# Mutating a minibinder against a cupin barrel protein

The target is a Cupin 2 conserved barrel domain-containing protein from Agaricales, possibly a single domain of it. Its site combines loops, strands and helices, with many aromatic and aliphatic side chains among the polar groups.

Target sequence: MTQNLPESISIAKGVTMTFLKNAEYVTRVTFTGDADCEGLFVPFHWHETHDEIMRIESGQIKIAMGSTPYKVYTPEDGEVFIPKGTPHSLMSVKGIPTVVMERTVPMDGSKELFFRNLFAIRGGPLGSLLPVMQVFYYGDGMPTFPIHIPWLEKAFVTLLGYYIAPLLGYQLKYPDLKKTS

The starting binder, with 64 residues and three helices: MKPKRKLSRKQLEAFYKSQFENYGLDDDFTFDDFVDMIKKYMDSDSPYFNFLEAMILIQSLFAA

The predicted pose of the binder on its target:
Amino acid sequence: MTQNLPESISIAKGVTMTFLKNAEYVTRVTFTGDADCEGLFVPFHWHETHDEIMRIESGQIKIAMGSTPYKVYTPEDGEVFIPKGTPHSLMSVKGIPTVVMERTVPMDGSKELFFRNLFAIRGGPLGSLLPVMQVFYYGDGMPTFPIHIPWLEKAFVTLLGYYIAPLLGYQLKYPDLKKTS
Amino acid sequence: MKPKRKLSRKQLEAFYKSQFENYGLDDDFTFDDFVDMIKKYMDSDSPYFNFLEAMILIQSLFAA
Repeated sequence: MTQNLPESISIAKGVTMTFLKNAEYVTRVTFTGDADCEGLFVPFHWHETHDEIMRIESGQIKIAMGSTPYKVYTPEDGEVFIPKGTPHSLMSVKGIPTVVMERTVPMDGSKELFFRNLFAIRGGPLGSLLPVMQVFYYGDGMPTFPIHIPWLEKAFVTLLGYYIAPLLGYQLKYPDLKKTS
Repeated sequence: MKPKRKLSRKQLEAFYKSQFENYGLDDDFTFDDFVDMIKKYMDSDSPYFNFLEAMILIQSLFAA
């Protein structure tokens, strides 16, 4: 059974994420670079069990990782490797149309699960912290605190996302992308 | 009428400092640029804003 989910999601004005099937990469993110495009910004975070590999197909993007400050990457850089355990952040270059692709090692569906659930959050009277931490827990994501302390960051996600969020009634919209609804 | 969650200027400034200044993003992306970007996400009711809001709130929990 296959799930009938859209291949593409508009995540912001001028920014689209496409989930790729039977391909080397799992996602393709495009942004138009128009004056009213919201751009792409991913705050510092890290993954415990997945390496990330990025490819800039066109345009430019700023990436910071580990102790390396933000640097502009272009198609000439080839694949950009972000090892597991490495805090990283991405930011678009204003005004420059850009296409960025991502794959992970391993390719186990975790990235698609993460993004589809993240973009399904509607918010609520208690805000978005708990449902975002729940999505992080199941999607192998950790926020990076102002001082990076990996075990504390993981404990934070586990407490809020795994224990507290379900006690308060939060559930992932897509607990398993292989299931049909 | 609204006691809504709002991201205060102090929360945004703390986040900007920890997210950008500590990692060497210099003079081409200012605090005002950051505030404008966040307001665009919020005004557009972008699904991505939930993620940004949560990450900014985490920083405010640890601001001195």

All structures and binding outcomes here come from computation, and only experiments could confirm them. Each binder mutant is built on and compared with the best design so far, called the parent sequence.

1. Is F20A/Y23E/L25K/Q59H a poorer binder than the parent sequence? Yes, it is predicted to be poorer. The binder's Phe20 in helix 1 and Leu25 in the next loop cover target Tyr70 and Met91, which neither replacement holds. Position 23 trades target Phe44 for Pro69, and His59 lacks the hydrogen bond to target Thr144's backbone. Lost hydrophobic burial probably outweighs a new salt bridge elsewhere.

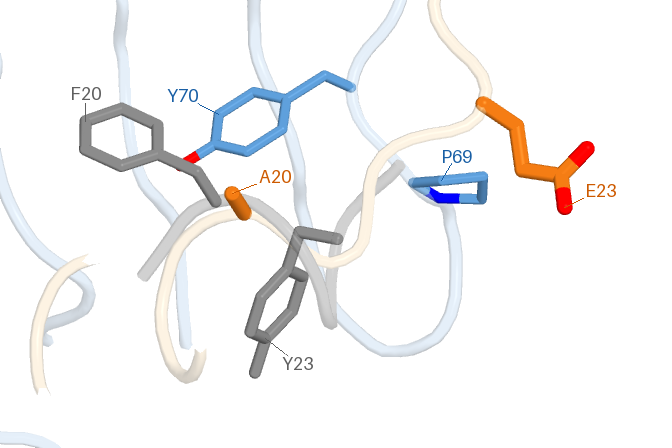
Y23E/F20A near target Pro69 and Tyr70, with the old binder overlaid on the new pose, old side chains gray, new ones orange and target residues blue. Throughout, dashed lines are the polar contacts of just the one model drawn; some don't hold up in repeat predictions, and the text doesn't count them.

2. Would dropping Q19H/F51W/E53V mean missing a better binder? No, predicted binding declines. In helix 1, binder Gln19 hydrogen-bonds to the target's Tyr70, Ser89 and Phe44 backbone, whereas histidine keeps only the packing. In helix 3, Trp51 exchanges target Pro43 for His45 and Phe114, and Val53 loses the bond to target Ser128. The missing bonds at 19 are one plausible cause.

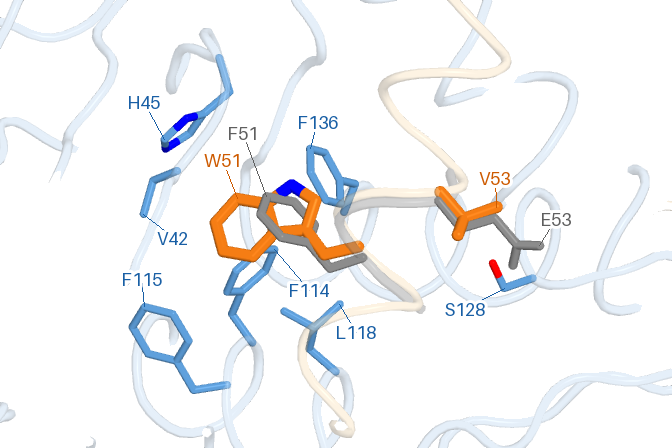
F51W/E53V among target Val42, His45, Phe114, Ser128 and Phe136.

3. Does Q19E/F51Y/Q59N cost us anything in binding? No, modelled binding holds, and the parent sequence stays. Binder Glu19, as long as glutamine, still bonds to target Phe44's backbone, while Tyr51 keeps most of phenylalanine's packing. Bonds to target Tyr70, Ser89 and Thr144 disappear, suggesting that they are dispensable.

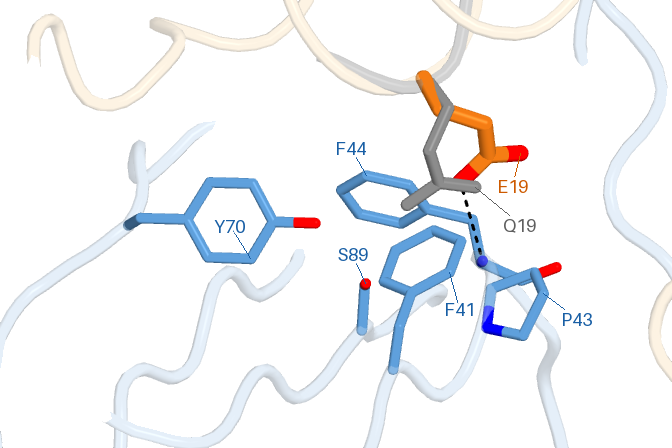
Q19E beside target Phe41, Phe44, Tyr70 and Ser89.

4. Does D28G/F29Q/A54M bind more tightly or more loosely than the parent sequence? More loosely, by prediction. In the binder's loop, position 28 stays unengaged, and polar Gln29 only grazes target Met91, against which phenylalanine rests. Met54 in helix 3 meets the same target Leu129 and Val132 as alanine, so its bulk finds no new partner. Binder Gln19 also loses some packing.

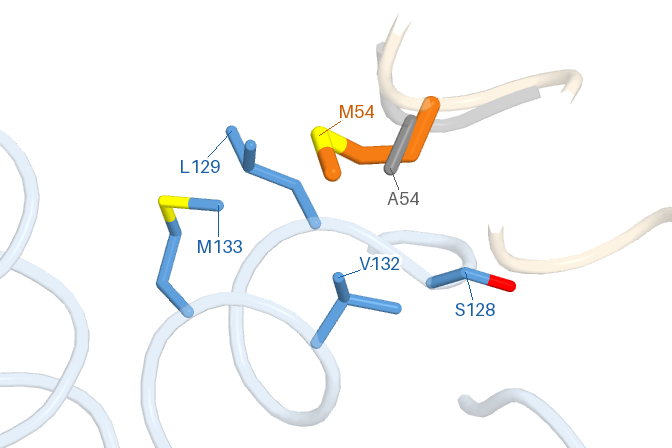
A54M beside target Ser128, Leu129, Val132 and Met133.

5. Is F15W/S46V/P47I/A54Y better, worse or tied? It is predicted to be far worse. In the parent sequence, Phe15 lies against target Phe41 and Pro43, Ser46 and Pro47 engage target Ile11, and Ala54 faces target Leu129 and Val132. The mutant cannot be placed reliably, so crowding by the larger side chains is only a guess.

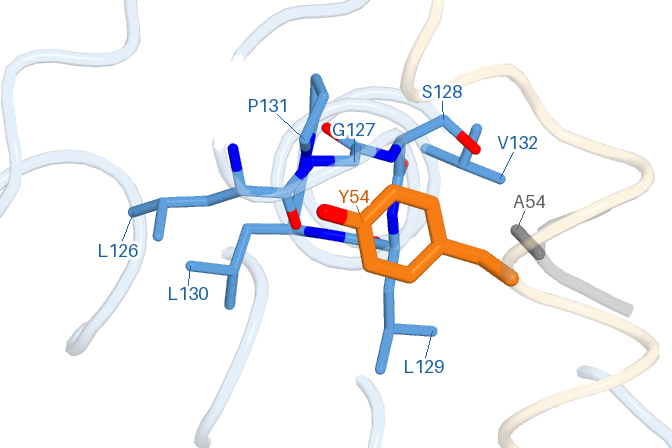
A54Y overlaid on the parent's pose, near target Ser128, Leu129 and Val132.

6. Does M37Y/F51M/E53N make the binder stickier? No, it is computed to be less sticky. Tyr37 in binder helix 2 adds bonds to the backbone of target Leu40 and Phe41. However, Met51 gives up target Val42, Asn53 loses the bond to target Ser128, and binder Tyr48 leaves target Phe119. Flexible methionine may fill the pocket around position 51 less well than a ring.

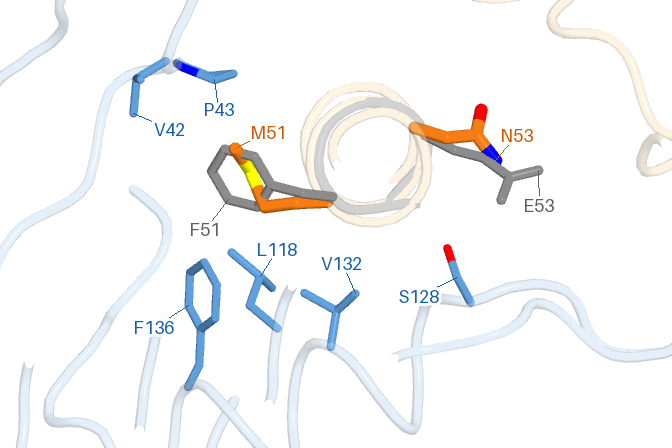
F51M/E53N near target Val42, Leu118, Ser128 and Phe136.

7. Is Q19M/Y23W/S44R/E53N a poorer binder than the parent sequence? Yes, much poorer in the prediction. Binder Met19 forfeits all of glutamine's hydrogen bonds and Asn53 the bond to target Ser128, although Trp23 adds packing. Arg44 in helix 2 forms a salt bridge with target Glu38 but approaches target Lys13, so repulsion may compound the lost bonds.

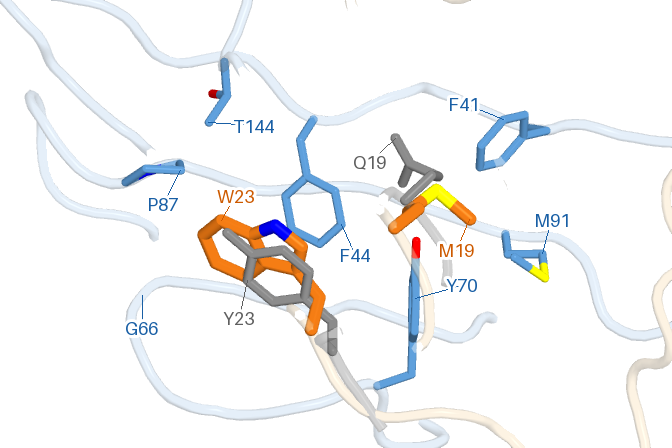
Q19M/Y23W among target Phe41, Phe44, Pro87 and Thr144.

8. Would leaving out F29I/Y41A/P47E/N50E mean overlooking a better binder? No, binding is expected to weaken. Tyr41 in binder helix 2 rests on target Ala12 and Glu38 and bonds to the backbone of Gly39, and alanine abandons nearly all of this. Binder Ile29 keeps target Met91, Glu47 pairs with target Arg122, and Glu50 bonds to target Gly123 instead of Ile121, apparently without making up the loss.

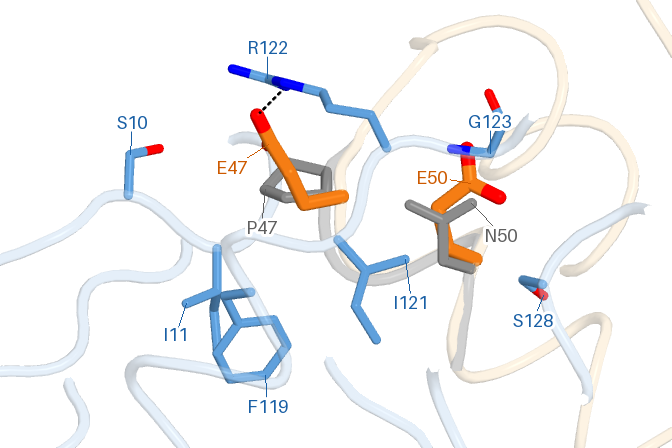
N50E/P47E near target Phe119, Ile121, Arg122 and Gly123.

9. Does F20M/P47T/N50T cost any binding? No, predicted binding holds, though the mutant is not kept. Binder Met20 preserves contact with target Phe41, Tyr70 and Met91, suggesting that another sizeable hydrophobic residue can serve. Early in helix 3, Thr47 gains a bond to target Ile11's backbone while Thr50 loses one to target Ile121's, perhaps an even trade.

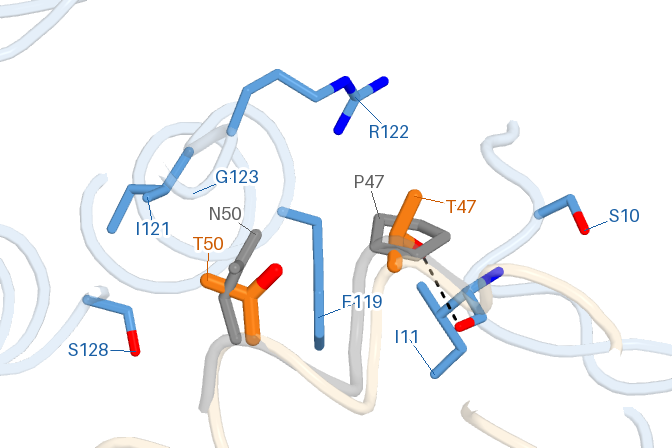
N50T/P47T near target Ile11, Ile121 and Ser128.

10. Does L25Y/P47V/F51H hold the target more tightly or more loosely? Neither, as modelled, so the parent sequence stays. Binder Tyr25 loses leucine's packing, and His51 keeps target Leu118 and Phe136 but releases Val42 and Pro43. Compensation may come from binder Val47 reaching target Phe119 and binder Tyr23 engaging target Thr144 and Phe145.

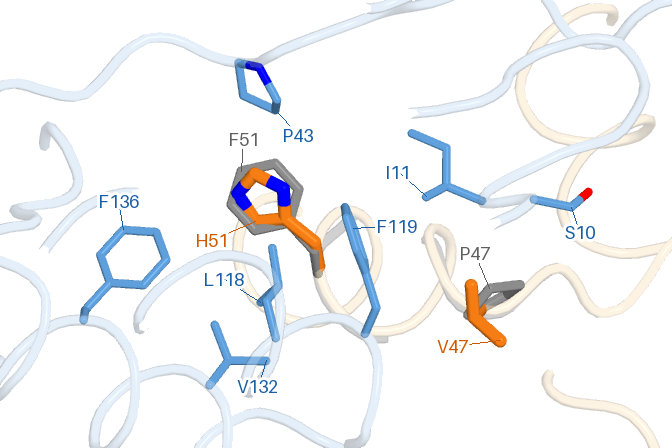
F51H/P47V near target Ile11, Leu118, Phe119 and Phe136.

11. Is Q19Y/F34M/N50L better, worse or tied? Worse, by prediction. Binder Tyr19 retains bonds to target Phe44 and Ser89, Met34 loses only a marginal contact, and nonpolar Leu50 drops the bond to target Ile121. Binder Phe20 and Tyr41 also shed some packing. Similar hydrogen bonds vanish harmlessly in mutant 9, so the contacts offer no clear explanation.

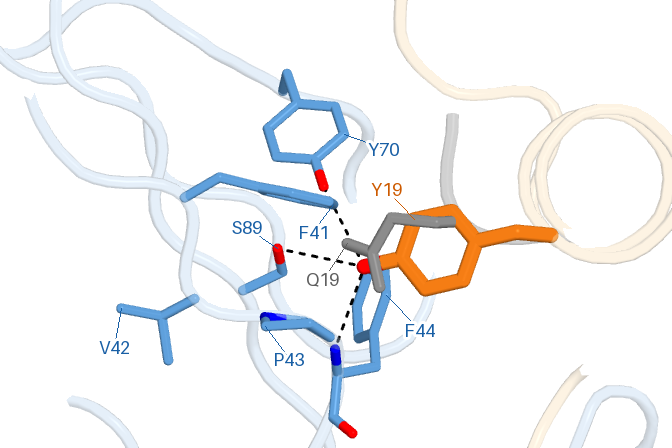
Q19Y beside target Phe41, Phe44, Tyr70 and Ser89.

12. Does Q19D/F29I/A54I make the binder stickier? No, it is predicted to be less sticky. Binder Asp19 loses glutamine's hydrogen bonds and its packing against target Phe41 and Pro43. Since glutamate is tolerated, short reach seems a likelier problem than charge. Binder Ile29 keeps target Met91, while bulkier Ile54 adds contact with target Ser128 and may dislodge binder Asn50, which loses its backbone bond there.

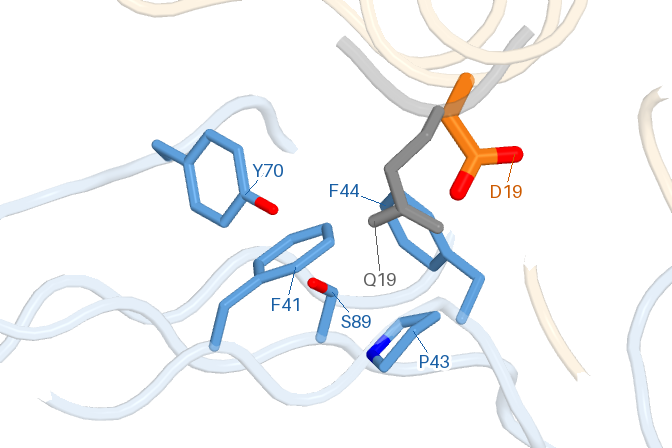
Q19D beside target Phe41, Pro43 and Phe44.

13. Is L25N/D28E/Y48M/F51Y a poorer binder than the parent sequence? No, it is predicted to be better and becomes the new parent sequence. In helix 3, Met48 surrenders tyrosine's bond to target Phe41 but adds packing against target Ala12 and Leu40 and a backbone bond with Ile11, perhaps because a flexible chain fits more closely. Binder Tyr51 keeps all of phenylalanine's partners, Asn25 swaps packing for a backbone bond with target Tyr70, and Glu28 brushes target Lys62. Binder Tyr23 also engages target Phe145. No single mutation can take the credit.

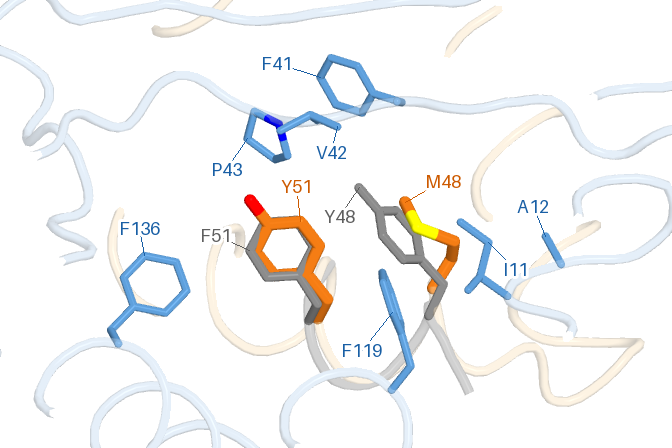
F51Y/Y48M among target Ile11, Ala12, Phe41, Phe119 and Phe136.

14. Would dropping K40R/N50P/Y51F mean missing a better binder? No, predicted binding is about the same, and it is set aside. Binder Arg40 remains near the like-charged target Lys94. Pro50 loses asparagine's side-chain bonds but keeps the backbone bond to target Ser128. Binder Phe51 meets the same residues as tyrosine, suggesting that the hydroxyl matters little.

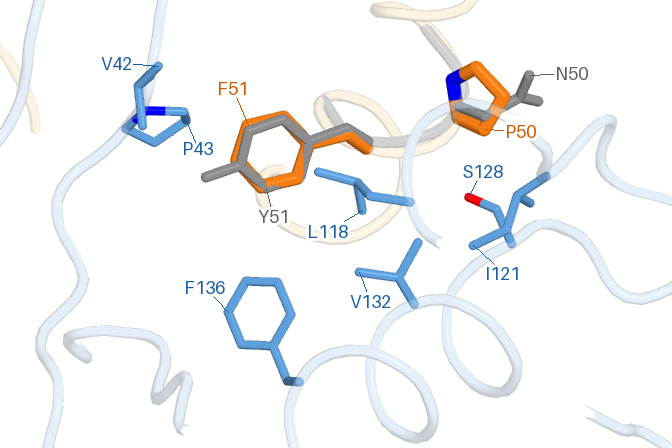
Y51F/N50P near target Val42, Ile121, Ser128 and Phe136.

15. Does D26E/F29I/Y41R cost us any binding? No, computed binding holds, leaving the parent sequence unchanged. Position 26 in the binder's loop loses its salt bridge to target Lys62, but binder Glu28 takes it over. Ile29 only skims target Met91. Unlike alanine, binder Arg41 still reaches target Glu38 and Gly39, which may explain why it is tolerated.

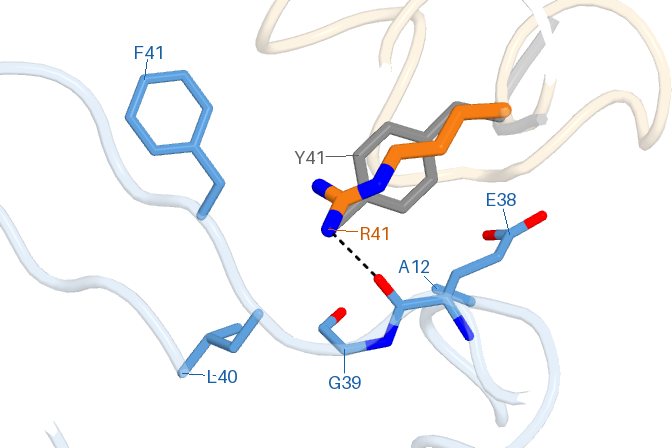
Y41R beside target Ala12, Glu38 and Gly39.

16. Does Y23R/D26A/E53L bind more tightly or more loosely? Neither, by prediction, so it is not carried forward. Binder Arg23 leaves the target loop around Phe145 for backbone bonds with target Gly66, Thr68 and Tyr70, possibly a fair exchange. As Ala26 disengages, binder Glu28 again pairs with target Lys62. Leu53 loses the bonds to target Ser128, hinting that they are optional.

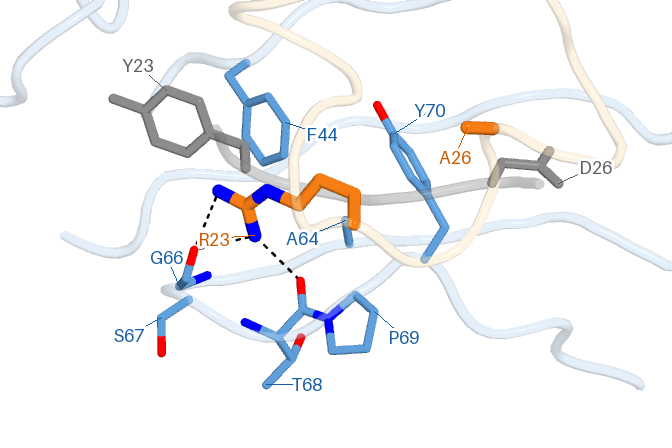
Y23R/D26A near target Phe44, Gly66, Thr68 and Tyr70, with the old binder overlaid on the new pose.

17. Is K40S/Q59N/A64P better, worse or tied? It is predicted to be better and is adopted. Ser40 in binder helix 2 removes a positive charge near target Lys94 and hydrogen-bonds to target Glu38. Binder Asn59 keeps target Pro146 but loses the bond to Thr144, and terminal Pro64 grazes that same proline. Relief of repulsion is plausible, since Arg40 keeps the charge in a tied mutant, but K40S is never tested alone.

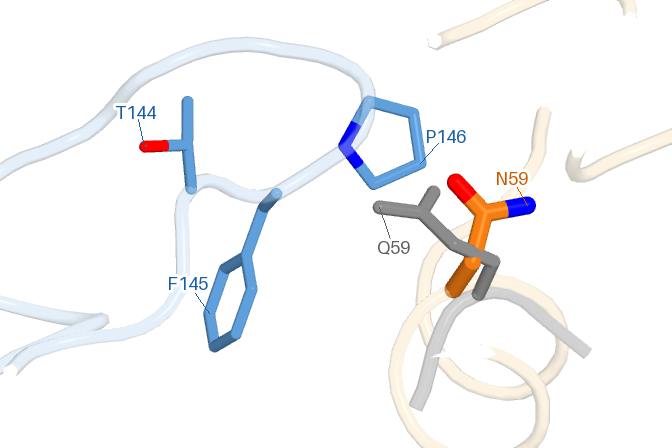
Q59N beside target Thr144, Phe145 and Pro146.

The best design is mutant 17, carrying L25N/D28E/K40S/Y48M/F51Y/Q59N/A64P. It is predicted to bind far better than the starting design, with a confidently modelled interface.

Its sequence: MKPKRKLSRKQLEAFYKSQFENYGNDDEFTFDDFVDMIKSYMDSDSPMFNYLEAMILINSLFAP

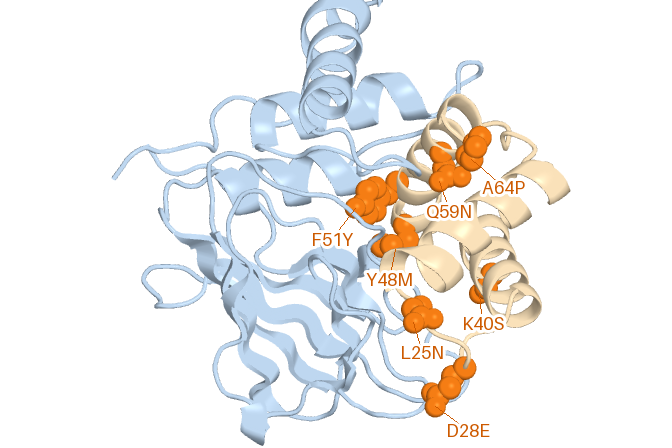
The final complex, with the target pale blue, the binder pale orange and side chains that differ from the start as orange spheres.

The predictions favor broad hydrophobic coverage of this target. Binder Phe15, Phe20, Met37 and Leu52 surround target Phe41, and flexible Met48 spans target Phe41 and Phe119. Phenylalanine or tyrosine at binder position 51 suits target Leu118 and Phe136. Binder Met55, Ile58 and Phe62, never mutated, extend the coverage toward target Phe145 and Phe156.

Among polar contacts, they favor glutamine or glutamate at binder position 19 to reach target Phe44's backbone, long hydrogen-bonding side chains at 23 and 41, an acid at 26 or 28 for target Lys62, and a small, neutral, polar residue at 40. They argue against enlarging binder Ala54, trimming 20 or 41 to alanine, losing position 19's bond to the target backbone, or placing positive charge beside target Lys13 or Lys94. Because every mutant combines mutations, each preference remains an inference.